# Refining a nanobody against a bacterial glyoxalase

The target is a glyoxalase from Gammaproteobacteria, possibly a single domain of the protein. The site spans several β-strands and neighboring loops, mixing hydrophobic, polar and charged side chains.

Target sequence: MISYVTVGTNDFARAEGFFNELLVELNVAQSMKTDRMIFWADESQGVGFSVVKPLDGEPATVGNGVMIALSAKDKDQVDRAYHKALSLGGTDEGEPGIRGLGFYVAYFRDLDGNKFNIFCAKP

Starting nanobody: QVQLVESGGGLVQAGGSLTLSCVASGRTRFVKLMGWFRQAPGKEREFVAAIDWNSGGTNYADSVKGRFTISRDDAKNTVYLQMNSLKPEETAVYYCAATLTLLSPDDSSYYGYWGQGTQVTVSS

Every structure here is predicted, and every outcome is inferred from those predictions rather than measured. Numbering is sequential along each chain, not by an antibody scheme. Each candidate makes substitutions in the incumbent, the best nanobody so far. Nanobody positions 27–32 lie in the CDR1 loop, and 98–113 in CDR3.

## 1. K32I+L100G

Nanobody K32 hydrogen-bonds to target S3 and rests against Y4, while nanobody L100 contacts target M32 and F39. How does K32I+L100G fare?

Result: The calculation strongly disfavors it, and the starting design stays. No reliable complex emerges. Losing a hydrogen bond, a hydrophobic side chain or both may be responsible.

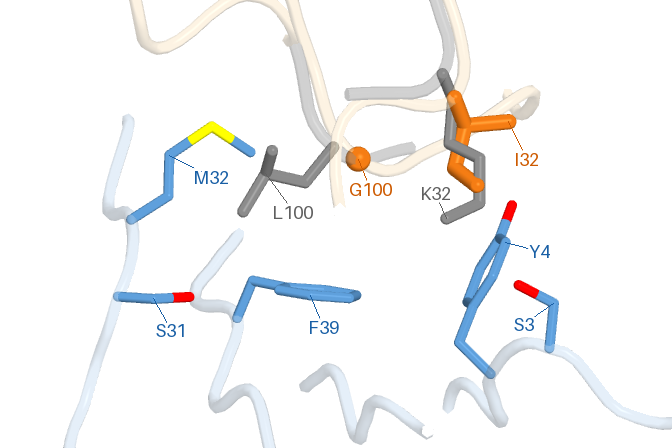
K32I and L100G near target S3, Y4, M32 and F39, with old side chains gray, new ones orange and target residues blue. Each close-up shows one of several predicted models, with close polar atoms joined by dashes; the description keeps to bonds found in a majority of the models.

## 2. R29D+Y113V

Nanobody R29 forms a salt bridge and a backbone hydrogen bond with target E43. Nanobody Y113 hydrogen-bonds to the target's S31 backbone and touches M32. What does R29D+Y113V do?

Result: It ranks lower and is dropped. Its placement is uncertain, plausibly because aspartate puts a negative charge beside target E43.

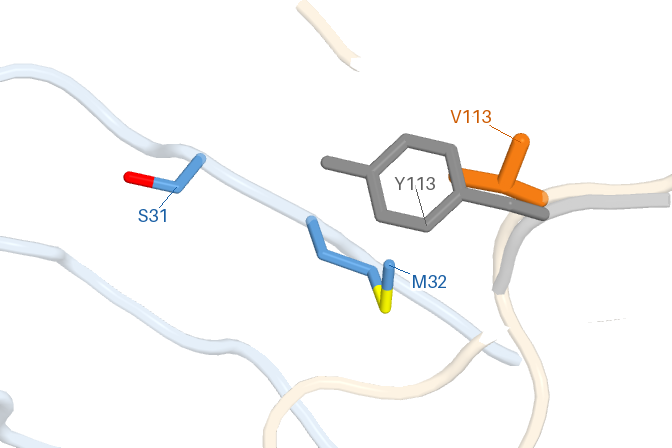
Y113V beside target S31 and M32.

## 3. L100Y+L103Y+Y110W

In CDR3, L100 contacts target M32 and F39, and L103 grazes target Y4 and V52. Nanobody Y110 lies against target R36, M37 and L55, hydrogen-bonding to R36. How does L100Y+L103Y+Y110W compare?

Result: It outperforms the start in silico and becomes the incumbent. Y100 adds target S31, Y103 meets target V52, and W110 keeps the packing without the hydrogen bond. Nanobody D107 gains a salt bridge to target R36, T101 trades its bond to target Y4 for contact with F39, and nanobody T99 leaves target M32. Broader aromatic coverage may help, but no single substitution can be credited.

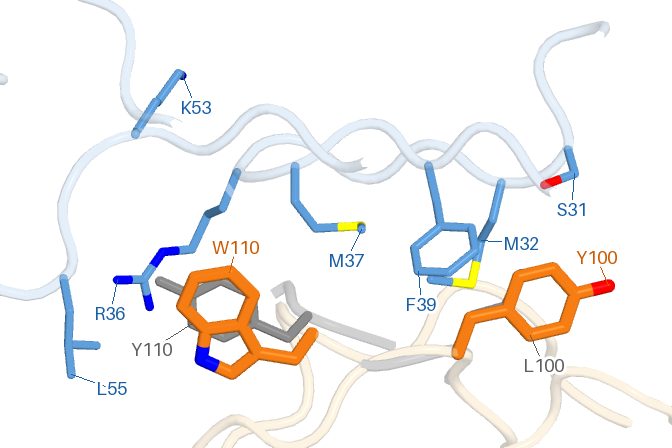
L100Y and Y110W with target S31, M32, R36, M37, F39 and L55.

## 4. Y103T+S109Y

Nanobody Y103 contacts target V52, while S109 hydrogen-bonds to target R36 and, through its backbone, T34. What follows from Y103T+S109Y?

Result: The pair is expected to reduce affinity and is discarded. T103 only brushes target L55, and Y109 contacts target D35 and R36 without the R36 hydrogen bond. Either loss could matter.

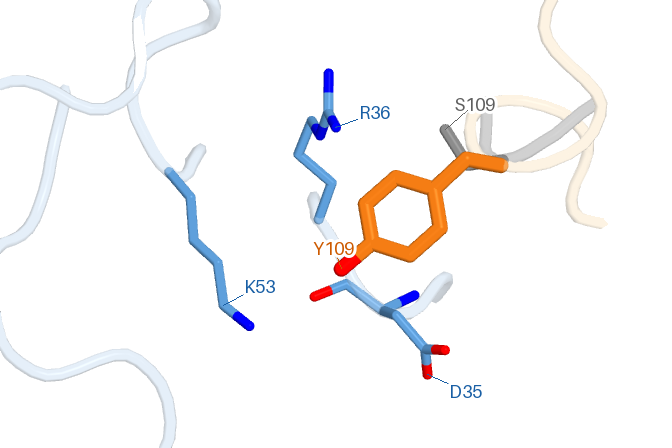
S109Y among target D35, R36 and K53.

## 5. T101A+Y113I

Nanobody T101 touches target M37 and F39, and Y113 engages target S31 and M32. Where does T101A+Y113I rank?

Result: About level, so the incumbent stays. A101 retains target M37 and I113 retains target M32. The hydrogen bonds to target S31 and A41 disappear, as does the salt bridge from nanobody R29, suggesting that none is indispensable here.

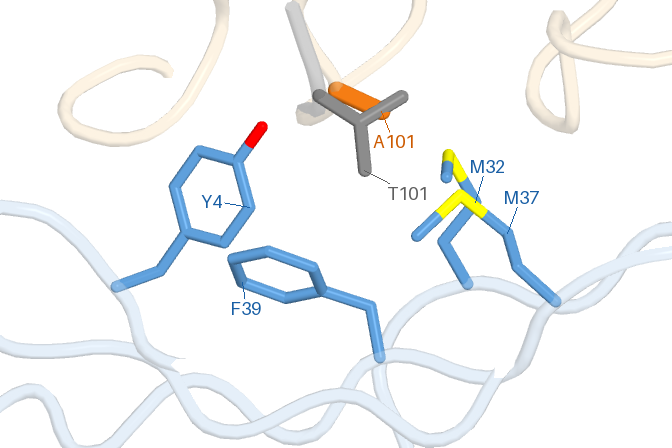
T101A with target Y4, M32, M37 and F39.

## 6. R27K+D107N+G112R

Nanobody R27 pairs with target E43 and hydrogen-bonds to the A41 backbone. In CDR3, D107 pairs with target R36, and G112 skims target M32 and T34. How does R27K+D107N+G112R perform?

Result: It ranks far lower and is set aside. The model cannot place it confidently, perhaps because a salt bridge is lost or arginine crowds the glycine's position.

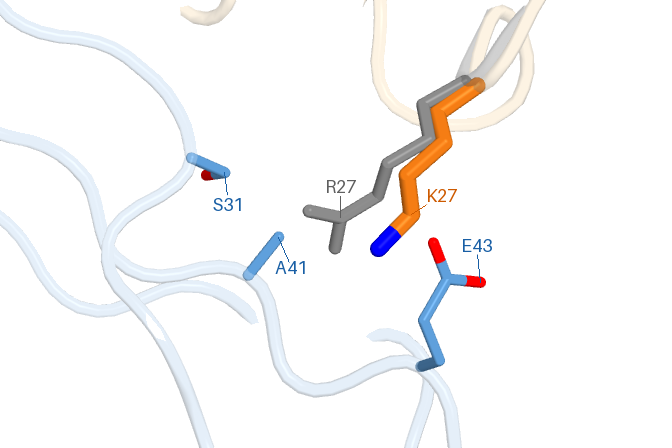
R27K, overlaid on the incumbent's pose, with target S31, A41 and E43.

## 7. R29H+K32Y+L102V

Nanobody R29 pairs with target E43, K32 engages target S3 and Y4, and the L102 backbone hydrogen-bonds to target Y4. What happens with R29H+K32Y+L102V?

Result: It underperforms badly in silico and is dropped. No dependable pose remains, possibly because CDR1 gives up two positive side chains that made polar contacts.

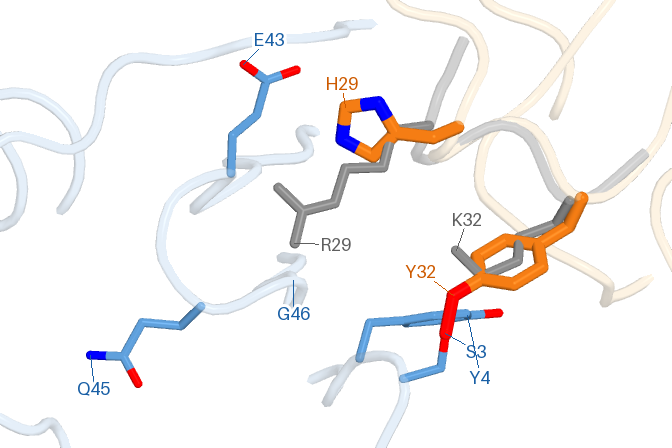
R29H and K32Y near target S3, Y4 and E43.

## 8. F30Q+S109W+W110E

Nanobody F30 nestles against target A41, E43, G46 and V47. In CDR3, S109 bonds to target T34 and R36, and W110 covers target R36, M37 and L55. What is predicted for F30Q+S109W+W110E?

Result: A far lower rank leaves the incumbent in place. The binding mode is unresolved, and replacing two aromatic contacts with polar side chains is a likely contributor.

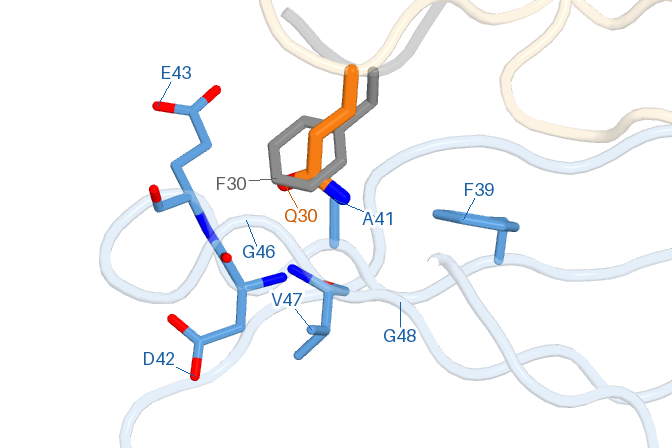
F30Q with target A41, E43, G46 and V47.

## 9. T101I

Nanobody T101 sits against target M37 and F39. What does T101I change?

Result: It is expected to enhance affinity and is carried forward. I101 contacts target Y4 and M37. Isoleucine keeps threonine's branched shape but replaces the hydroxyl with hydrocarbon, which probably suits these largely nonpolar strand residues.

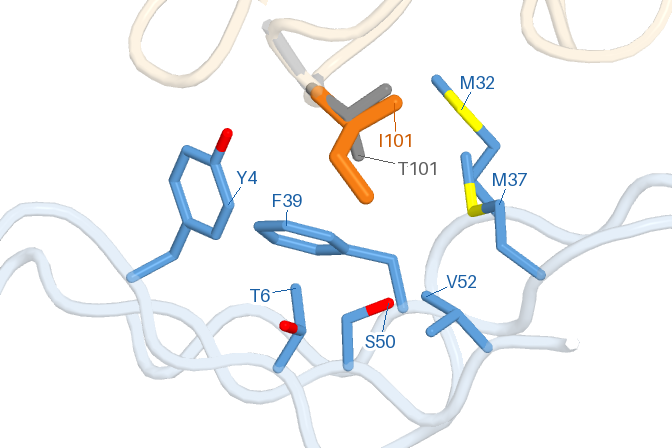
T101I among target Y4, M37, F39 and V52.

## 10. L102N

Nanobody L102 hydrogen-bonds to target Y4 through its backbone. How does L102N compare?

Result: The ranking hardly moves, and the incumbent stays. N102 keeps that bond and adds another to target Y4, while nanobody Y103 bonds to target T6. New hydrogen bonds may merely repay the cost of removing water from polar groups.

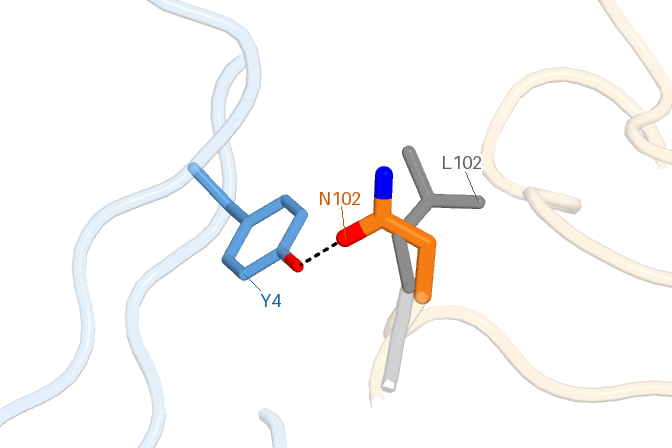
L102N beside target Y4.

## 11. F30M+Y111S

Nanobody F30 contacts target A41, E43 and G46, whereas Y111 scarcely reaches target T34. How does F30M+Y111S fare?

Result: It is strongly disfavored by the calculation and discarded. No convincing complex forms. Flexible methionine may replace the ring poorly, or Y111 may support the shape of CDR3.

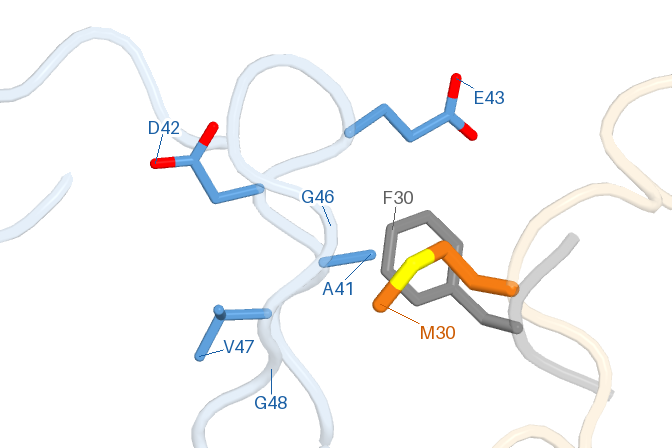
F30M with target A41, E43, G46 and V47.

## 12. I101W

Nanobody I101 lies against target Y4 and M37. What is the effect of I101W?

Result: The candidate ranks far lower, so isoleucine stays. W101 touches the same residues, so the contacts alone do not explain the drop. The indole may be too bulky for this position.

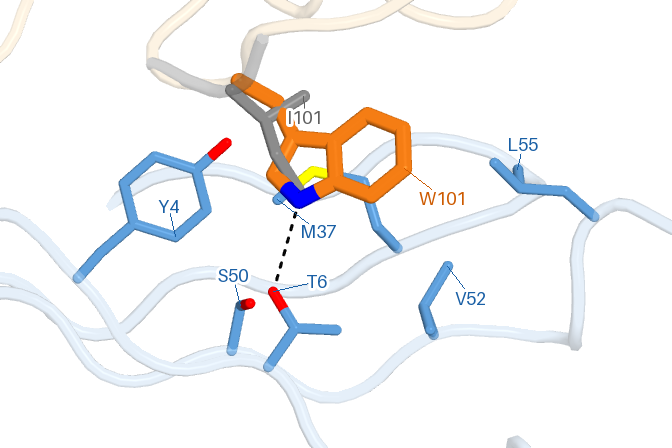
I101W among target Y4, T6, M37 and V52.

## 13. R29S+F30V+K32N

In CDR1, R29 pairs with target E43, F30 contacts target A41, E43 and G46, and K32 engages target S3 and Y4. Where does R29S+F30V+K32N rank?

Result: Far below the incumbent, which stays. V30 loses target A41, while S29 and N32 only graze the former partners. The shorter side chains apparently cannot span the gap.

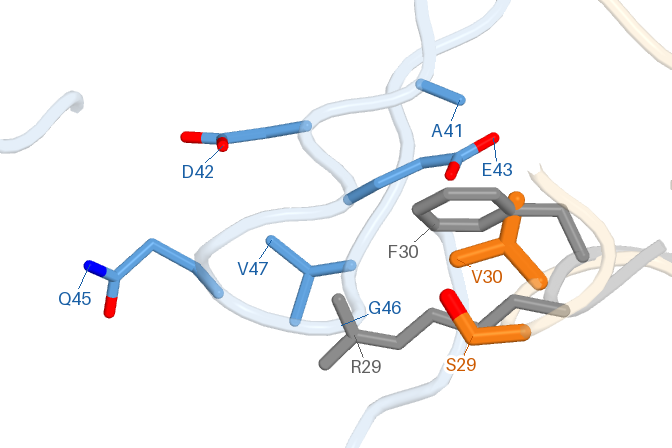
R29S and F30V near target A41, E43 and G46.

## 14. A98L+L102N

Nanobody A98 lightly touches target M32, and the L102 backbone bonds to target Y4. What does A98L+L102N do?

Result: The calculation favors it, making it the incumbent. N102 again adds a hydrogen bond to target Y4, and Y103 one to target T6. Since L102N alone is neutral, A98L appears to make the difference, by itself or with N102. L98 still only grazes target M32, so its contacts do not explain why.

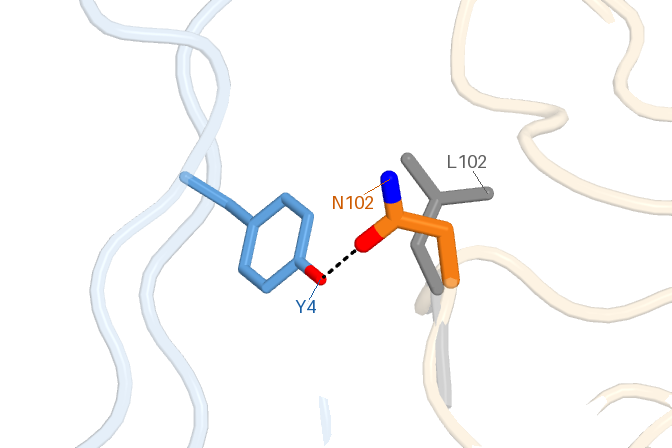
L102N with target Y4.

## 15. I101K+S109Y+G112Q

Nanobody I101 contacts target Y4 and M37, S109 engages target T34 and R36, and G112 skims target M32, K33 and T34. How does I101K+S109Y+G112Q perform?

Result: It underperforms severely in silico and is dropped. Its pose is uncertain. A charge in nonpolar surroundings at 101 is one plausible cause, and added bulk at 109 or 112 another.

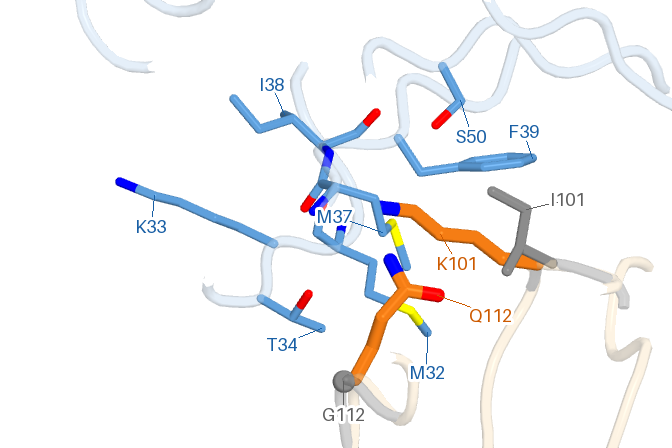
I101K and G112Q, overlaid on the incumbent's pose, with target M32, T34, M37 and F39.

## 16. F30K

Nanobody F30 rests against target A41, E43, G46 and V47. What follows from F30K?

Result: It is expected to reduce affinity, so phenylalanine stays. K30 keeps target A41 and G46 and bonds to the G46 backbone, but no longer packs against E43 or V47. Nanobody R29 also loses its salt bridge. The new bond probably cannot compensate for the ring's broad contact.

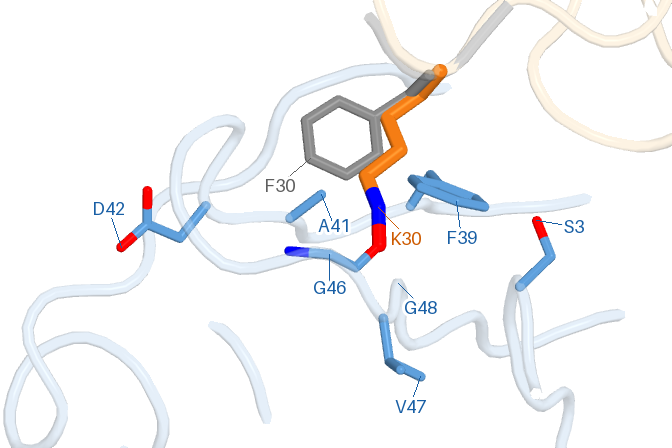
F30K with target A41, G46 and V47.

## What this target wants

The best design is candidate 14, which carries A98L+L100Y+T101I+L102N+L103Y+Y110W. It ranks far higher than the start, with a confidently predicted interface.

Final sequence: QVQLVESGGGLVQAGGSLTLSCVASGRTRFVKLMGWFRQAPGKEREFVAAIDWNSGGTNYADSVKGRFTISRDDAKNTVYLQMNSLKPEETAVYYCALTYINYSPDDSSWYGYWGQGTQVTVSS

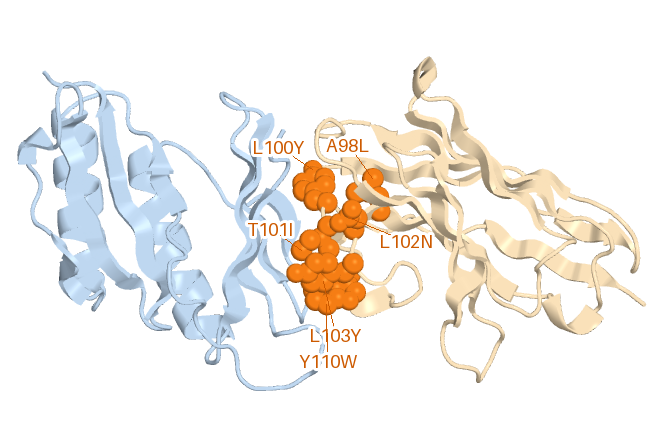
The final complex, with the target pale blue, the nanobody pale orange and side chains that differ from the start as orange spheres.

In CDR1, the predictions favor keeping the original residues: R27 and R29 facing target E43, the F30 ring against target A41, G46 and V47, and K32 reaching target S3 and Y4. Every candidate that replaces F30 ranks lower, although only F30K tests it alone.

In CDR3, they favor aromatics at 100, 103 and 110, introduced as a group, which cover target M32, F39, R36, M37, V52 and L55. Position 101 does best with a medium-sized hydrophobic side chain against target Y4 and M37. Leucine at 98 is favored alongside asparagine at 102, which hydrogen-bonds to target Y4. Nanobody D107 and S109 supply polar contacts to target R36 and T34.

The predictions argue against tryptophan at 101 and lysine at 30. Less certainly, because these substitutions come in combinations, they also argue against shortening the CDR1 side chains, placing charge at 101 or 110, and enlarging 109 or 112.